# Side-chain swaps in a nanobody designed against a Nocardia proline carrier protein

Target, the proline carrier protein from Nocardia (possibly one domain of it): MTQAELTNRLLDFIRERFLDNDPASDLDGVTPLLDWGILNSVNTMELISFIRTEFGCDIPQSSVNVRNFRNANCIAALVADATTEVREQSA

Starting nanobody (VHH): DVQLQASGGGSVQAGGSLRLSCVASQNISDLINVGWYRQVPGSQRERVALIYGDKTQYAGSVEGRFTISRDNAKNSIYLQMNNLKPEDSAVYYCRALGRRSYWGQGTQVTVSS

Folding the sequences together gives this model.
């Protein structure tokens, strides 16, 4: 799964689960999720559970921080790094 | 569950002004993302103005003409609309973003030439 595909899957989940399928089209990979209040402490944990369930990725507690979770691109990069170790063996 | 009630719409001639108000049923002062959207029949709702934290953002078509504000003591969100144009005609919805999006019922704005 590419990083772009990861980003899109994360955005779909965020839009549906946290934004009630908000009709505004301004959610993308650079949308400041923390600054805009889309992510908070409660729903960030829900997002981490989604990532574990859907991608088999356990995000370390040390990686749960403002820098890594500020937008969907950053979260996707974090997930890709955790799964890329398997993919890089095949490349 | 938060309920939002939008009001202040009406009919006005081009060049006129309207002030929209949106009052929440509960305290929303801890919700850092609030805004106004608009929709014409058959189209998606589009973002008009947004407050997020201490910053604001406007659609390009309304920048310089519309001003969003909030009064946390009154649980209210406002949209001052100046120099209105016929293309501003729409149903205007307020939104507060918490655990999910909370939407108002809408208030009709009609701008005639």
């Amino acid at each position: 799964m590419t990083q772009a595909e990861l980003t899109n899957r994360l955005l779909d989940f965020i839009r549906e689960r946290f934004l009630d399928n908000d009709p505004a089209s301004d959610l993308d990979g650079v949308t400041p999720l923390l600054d805009w209040g889309i992510l908070n402490s409660v729903n960030t944990m829900e997002l981490i559970s989604f990532i574990r369930t859907e991608f088999g990725c356990d995000i370390p507690q040390s990686s749960v921080n403002v820098r890594n979770f500020r937008n969907a691109n950053c979260i996707a990069a974090l997930v890709a790094d955790a799964t890329t170790e398997v993919r890089e063996q095949s490349a | 569950d938060v309920q939002l009630q939008a009001s202040g719409g009406g009919s006005v001639q081009a060049g006129g002004s309207l002030r929209l108000s949106c009052v929440a049923s509960q305290n929303i002062s801890d919700l850092i993302n609030v805004g106004w959207y608009r929709q014409v029949p058959g189209s998606q709702r589009e973002r008009v103005a947004l407050i997020y934290g201490d910053k604001t953002q406007y659609a390009g078509s309304v920048e310089g003409r519309f001003t969003i504000s909030r009064d946390n003591a009154k649980n209210s969100i406002y949209l001052q609309m100046n120099n209105l144009k016929p293309e501003d005609s729409a149903v205007y919805y307020c939104r507060a973003l918490g655990r999910r999006s909370y939407w108002g019922q809408g208030t009709q704005v009609t701008v005639s030439s």

The target site comprised Arg17, Phe18, Leu19, Leu34, Asp35, Trp36, Asn43 and Glu46 in helices, and Asp20, Asp22, Pro23, Ala24, Asp26, Gly37, Ile38, Asn40 and Val42 in loops. Numbering is sequential along each chain, not by an antibody scheme.

All structures and binding effects here are model predictions, not experimental findings. Each mutant was made from, and compared with, the best design so far, called the baseline. The starting nanobody could not be placed reliably on the target.

## The binder's three CDR loops

With proline in place of Arg95 and asparagine in place of Arg99, both in CDR3, predicted binding weakened. Like the baseline, the mutant lacked a dependable pose, so no contacts could explain the result.

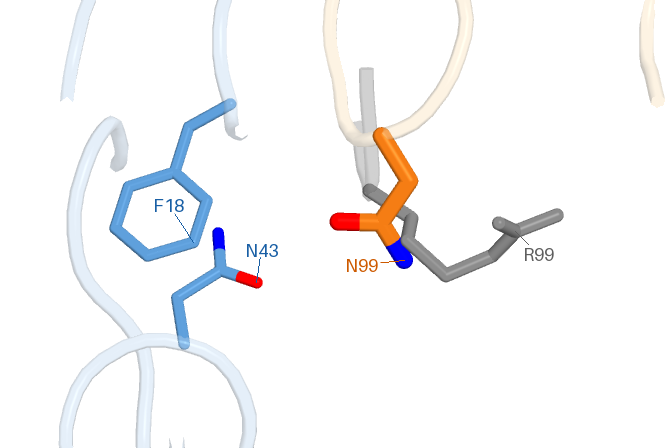
Asparagine in place of Arg99 near target Phe18 and Asn43, with the old side chain gray, the new one orange and target residues blue. Dashes in these pictures mark polar contacts in a single prediction; the discussion ignores those that don't recur across predictions.

Glutamate in place of Asn33 (CDR1), with methionine in place of Leu50 and lysine in place of Tyr52 (both CDR2), impaired modelled binding. The pose stayed uncertain, and no single swap could be blamed.

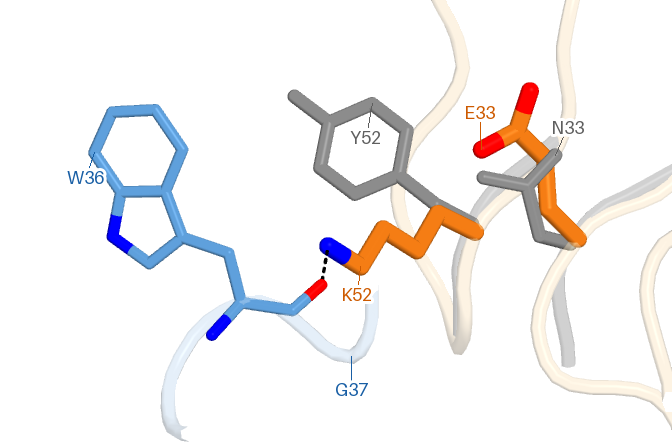
Lys52 and Glu33 near target Trp36 and Gly37, with the old binder overlaid on the new pose.

Introducing asparagine in place of Ile32 and glutamine in place of Asn33 lowered predicted binding. CDR1 became more polar, but no reliable interface emerged to interpret.

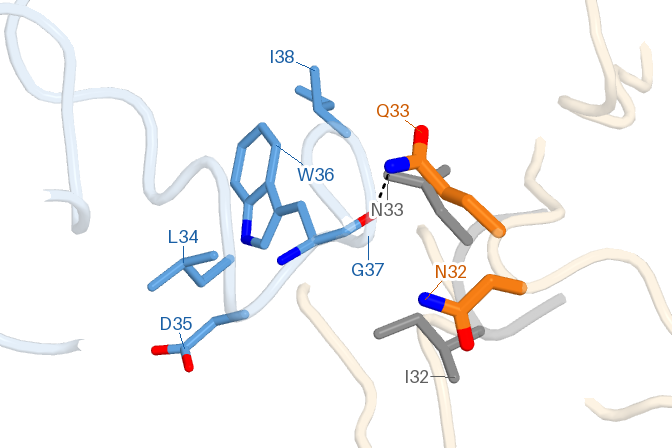
The swaps to Gln33 and Asn32, beside target residues Leu34 to Ile38.

Next came tyrosine in place of Leu50, which hurt computed binding. The larger aromatic side chain left the pose unresolved, and the starting sequence remained the baseline.

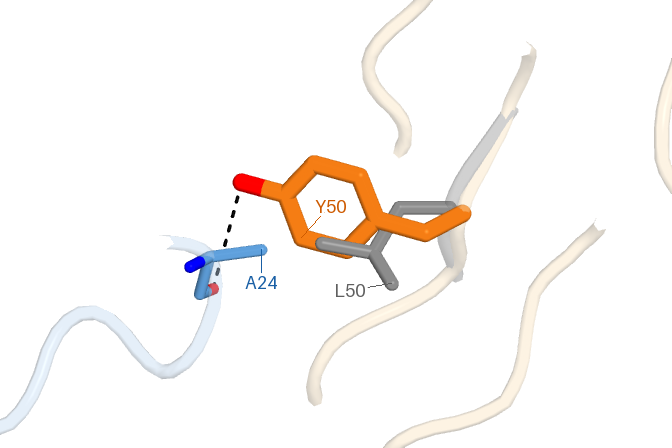
Tyrosine in place of Leu50 near target Ala24, with the old binder overlaid on the new pose.

Asparagine in place of Arg99, on its own, was expected to raise affinity, and this mutant became the baseline. A credible pose appeared, although Asn99 only grazed target Phe18, too little to explain the gain. Because the same swap had fared worse alongside Pro95, the proline, which restricts the backbone and removes a charge, was the likely liability in that pair.

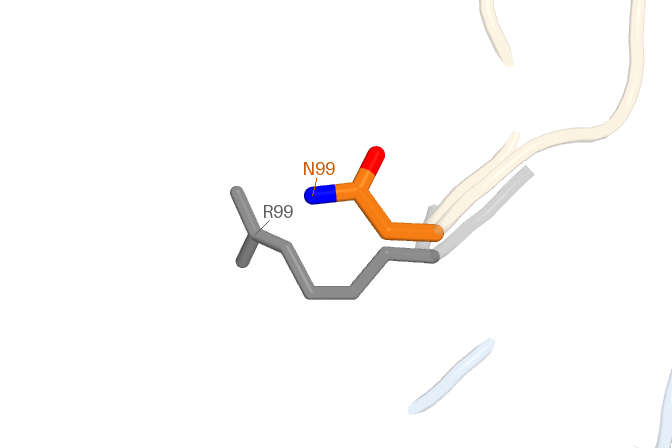
Asparagine in place of Arg99, with no target residue close enough to be drawn.

## CDR2, CDR3 and the surface around target Phe18 and Trp36

With aspartate in place of both Gln57 (CDR2) and Gly98 (CDR3), predicted binding grew stronger, and both swaps were kept. Gln57 had brushed target Trp36, whereas Gly98 and the two aspartates made no persistent contact. Binder Ile32 also lost its packing against target Gly37, so the contacts did not account for the improvement.

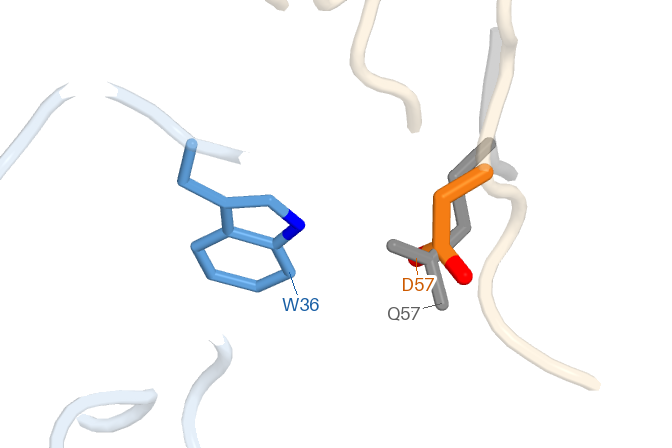
Aspartate in place of Gln57, beside target Trp36.

Arginine in place of Tyr52, tyrosine in place of Asp98 and alanine in place of Ser101 together improved modelled binding, and all three entered the baseline. The pose shifted. Tyr52 had rested against target Asp35 and Trp36, while Arg52 met only Trp36. Unlike the aspartate, Tyr98 engaged the target, packing against Val42 and hydrogen bonding through its backbone to Asn40. Ser101 had touched and hydrogen bonded to target Asp22; Ala101 instead lay against target Leu19 and formed a main-chain hydrogen bond with the backbone of Phe18.

Elsewhere, binder Ile32 settled against target Trp36 and Gly37, framework Tyr37 left target Asp26 for a hydrogen bond to Asp22, and framework Gln44 left target Ser25. Better coverage of nonpolar surface may have helped, but no swap could be credited alone.

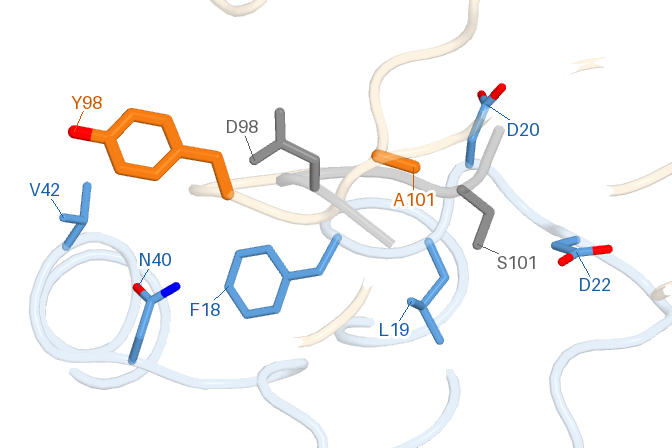
The swaps to Ala101 and Tyr98, with target Phe18, Leu19, Asp20, Asp22, Asn40 and Val42.

## CDR3 and the target's nonpolar patch

Introducing phenylalanine in place of Leu97 sharply lowered predicted binding. The leucine had nestled against target Leu19 and Ile38, and the mutant lost a reliable pose. Both side chains are hydrophobic, so the rigid ring probably had the wrong shape for this spot.

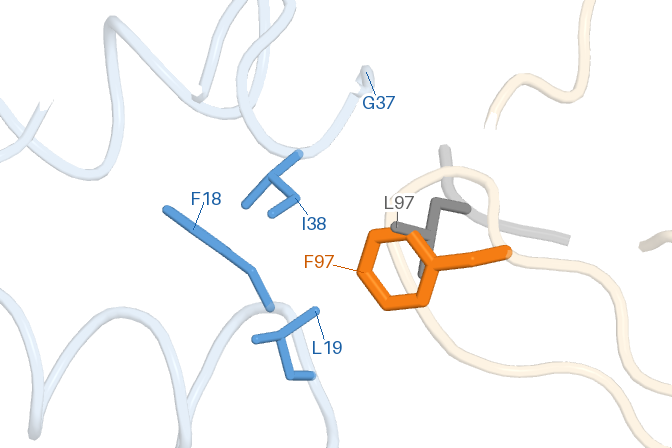
Phenylalanine in place of Leu97, among target Phe18, Leu19, Gly37 and Ile38.

The next mutant carried aspartate in place of Asn33 and isoleucine in place of Leu97, which hurt computed binding severely. No dependable pose remained. Asn33 had hydrogen bonded to the backbone of target Trp36, and aspartate lacks its amide donor. Isoleucine branches nearer the backbone than leucine and may have fitted target Leu19 and Ile38 less well. Either swap could have been responsible.

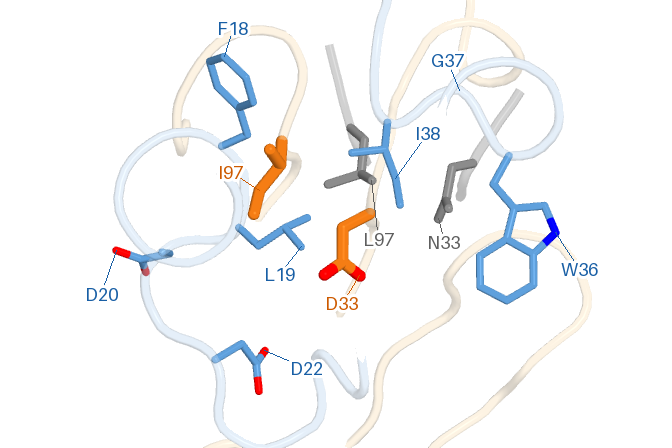
The swaps to Ile97 and Asp33, with target residues including Leu19, Trp36 and Ile38.

Aspartate in place of Asn33, lysine in place of Arg52 and phenylalanine in place of Tyr98 were expected to lower affinity greatly. The pose became uncertain, leaving no evidence of the former contacts with target Trp36, Asn40 and Val42. Asp33 was a suspect, being shared with the preceding mutant, but it was never tested alone.

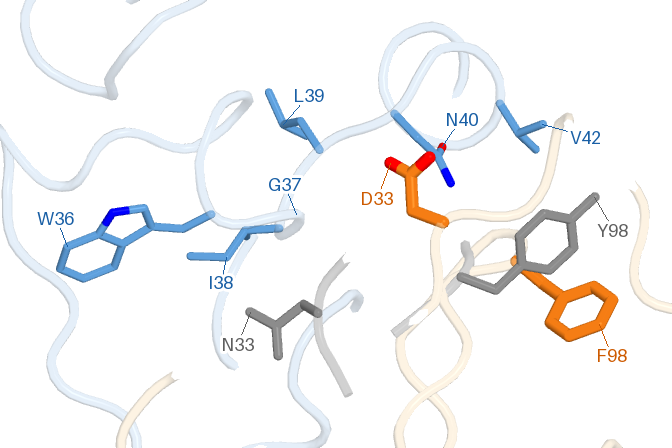
The swaps to Phe98 and Asp33, with target Trp36 to Asn40 and Val42.

With threonine in place of Arg100 and serine in place of Ala101, predicted binding fell steeply, and the binder could no longer be placed. Arg100 had packed against target Arg17 and Phe18 and formed a salt bridge with Glu46, despite the nearby positive charge of Arg17. Threonine has neither that reach nor that charge, while serine put a hydroxyl where alanine had met target Leu19. The two effects were not separated.

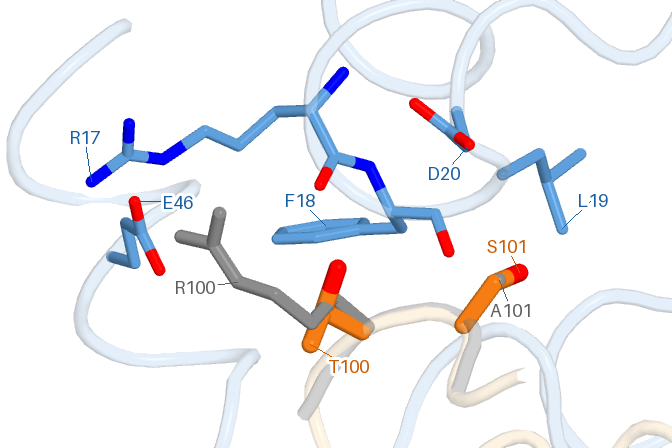
Thr100 and Ser101 overlaid on the earlier pose, with target Arg17 to Asp20 and Glu46.

## The Trp36–Gly37 edge and neighboring CDR3 contacts

Alanine in place of Ile32, with glutamine in place of Asn99, greatly impaired modelled binding. Ala32 only skimmed target Trp36 and Gly37, where isoleucine had packed. Gln99 kept the asparagine's contact with target Val42 and its backbone hydrogen bond to Asn43, and added packing against Asn43. These modest changes did not explain so large a drop.

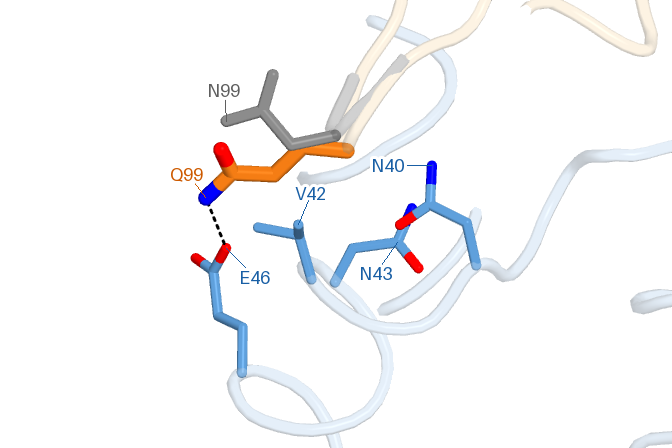
Glutamine in place of Asn99, with target Asn40, Val42, Asn43 and Glu46.

Introducing tyrosine in place of Ile32 and glycine in place of Arg52 lowered predicted binding. Both positions went from packing against target Trp36 to glancing contact. Binder Asn33, Leu50 and Lys55 gained contacts with target Gly37, Trp36 and Asp35, respectively. However, target Asp22 lost its hydrogen bond from binder Tyr37 and its salt bridge with Arg95, and the bond from binder Asn99 to target Asn43 broke. These polar losses may have outweighed the new packing.

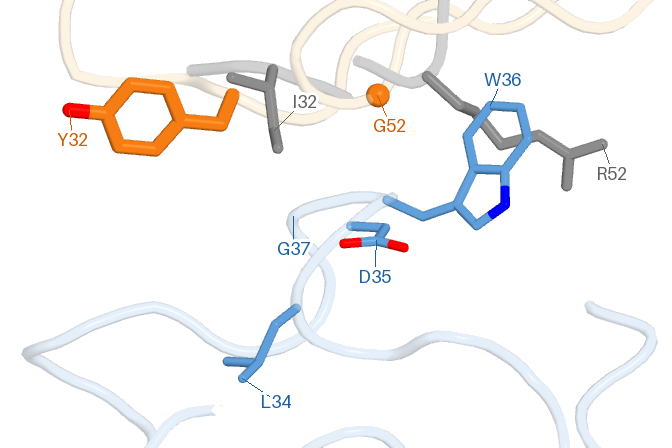
The swaps to Tyr32 and Gly52, beside target Leu34 to Gly37.

A further mutant restored tyrosine in place of Arg52, which hurt computed binding severely. Both side chains packed against target Trp36, and the only loss was between binder Arg100 and target Phe18. Arginine's positive charge may have suited this aromatic, acidic region, but the contacts left the size of the effect unexplained.

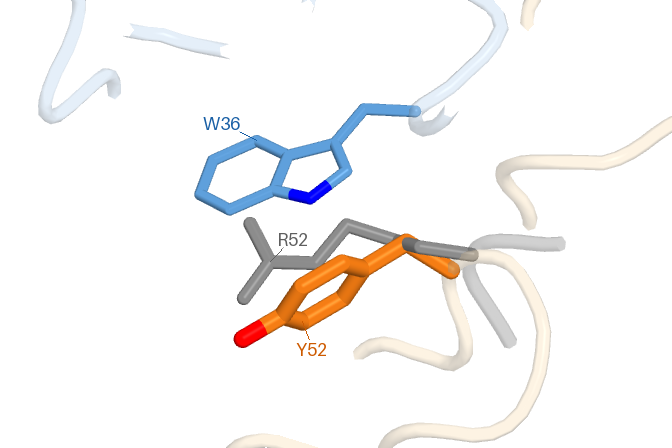
Tyrosine in place of Arg52, beside target Trp36.

Glycine in place of Ile32 was expected to leave affinity about the same, and the baseline was retained. Packing against target Trp36 and Gly37 dwindled, but binder Asn33 reached Gly37 and Arg52 formed a salt bridge with target Asp26. The backbone hydrogen bond to target Asn43 passed from Asn99 to Tyr98, and Arg100 left target Phe18. The isoleucine thus seemed dispensable, which cast suspicion on Gln99 in the earlier pairing with Ala32.

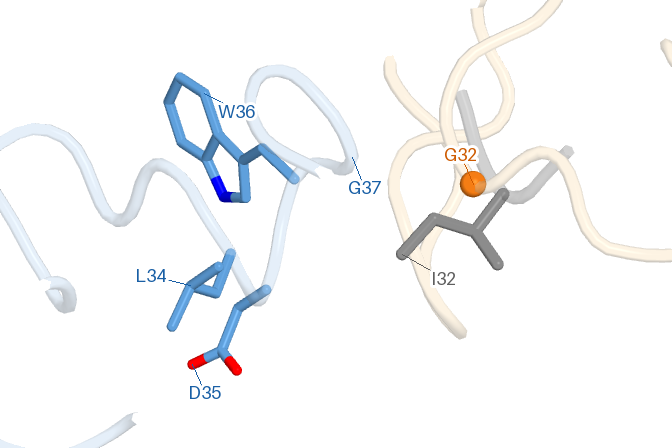
Glycine in place of Ile32, beside target Leu34 to Gly37.

With tyrosine in place of Ile32 and isoleucine in place of Leu97, predicted binding weakened markedly. Tyr32 gave up target Trp36 and only brushed Gly37 and Asn40. Ile97 kept target Ile38 but lost Leu19. Binder Asn33 gained packing against target Gly37, while Asn99 lost its bond to target Asn43. The result was consistent with a need for leucine's shape at position 97, although Tyr32 may have contributed.

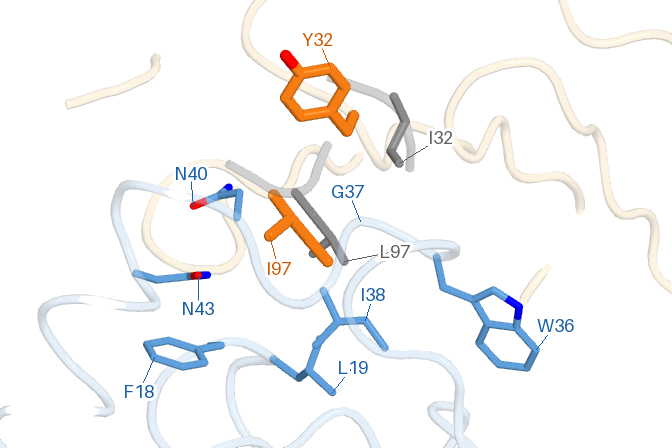
The swaps to Ile97 and Tyr32, with target residues including Leu19, Trp36, Gly37 and Ile38.

Glutamate in place of Gly53 (CDR2), histidine in place of Tyr98 and tyrosine in place of Asn99 greatly impaired modelled binding, leaving no trustworthy pose. Gly53 had lightly touched target Asp35, where a glutamate might be repelled. The other swaps altered both residues that had packed against target Val42 and bonded to Asn40 and Asn43. Their separate effects remained unknown.

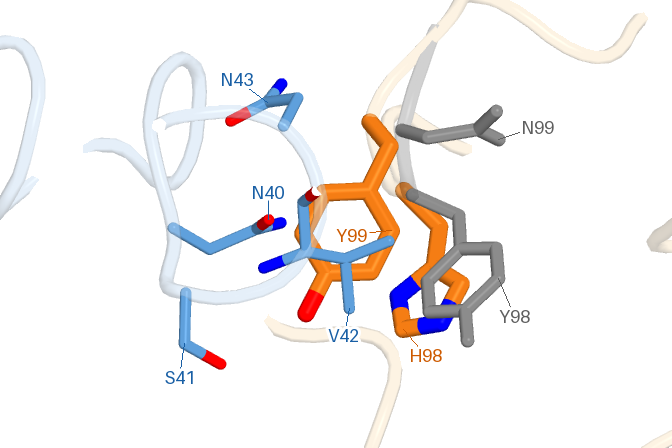
Tyr99 and His98 overlaid on the earlier pose, with target Asn40 to Asn43.

## The complete interface

The best design carried Arg52, Asp57, Tyr98, Asn99 and Ala101 as its changes from the start. Its predicted binding was far better than that of the starting nanobody, and its interface was modelled with moderate confidence.

Final nanobody: DVQLQASGGGSVQAGGSLRLSCVASQNISDLINVGWYRQVPGSQRERVALIRGDKTDYAGSVEGRFTISRDNAKNSIYLQMNNLKPEDSAVYYCRALYNRAYWGQGTQVTVSS

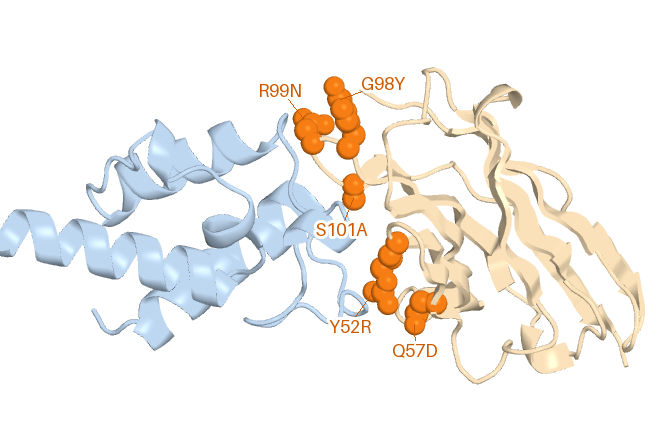
The final complex, with the target pale blue, the binder pale orange and side chains that differ from the start as orange spheres.

The predictions favored an interface carried mainly by CDR3: leucine at 97 against target Leu19 and Ile38, an aromatic tyrosine at 98 and a compact asparagine at 99 beside Val42, a long cationic arginine at 100 reaching Glu46, and a small nonpolar alanine at 101 against Leu19. Target Trp36 was best served by arginine at 52 and an asparagine amide at 33, while position 32 tolerated glycine as well as isoleucine. In the final model, binder Tyr37 and Arg95 paired with target Asp22, Trp103 hydrogen bonded to Asp20, and Gln44 packed against Pro23.

The clearest swaps to avoid, each predicted to be harmful alone, were phenylalanine at 97, tyrosine at 52 and, in the starting sequence, tyrosine at 50. Proline at 95, aspartate at 33, isoleucine at 97, threonine at 100, and glutamine or tyrosine at 99 were also disfavored, though only in combination with other swaps.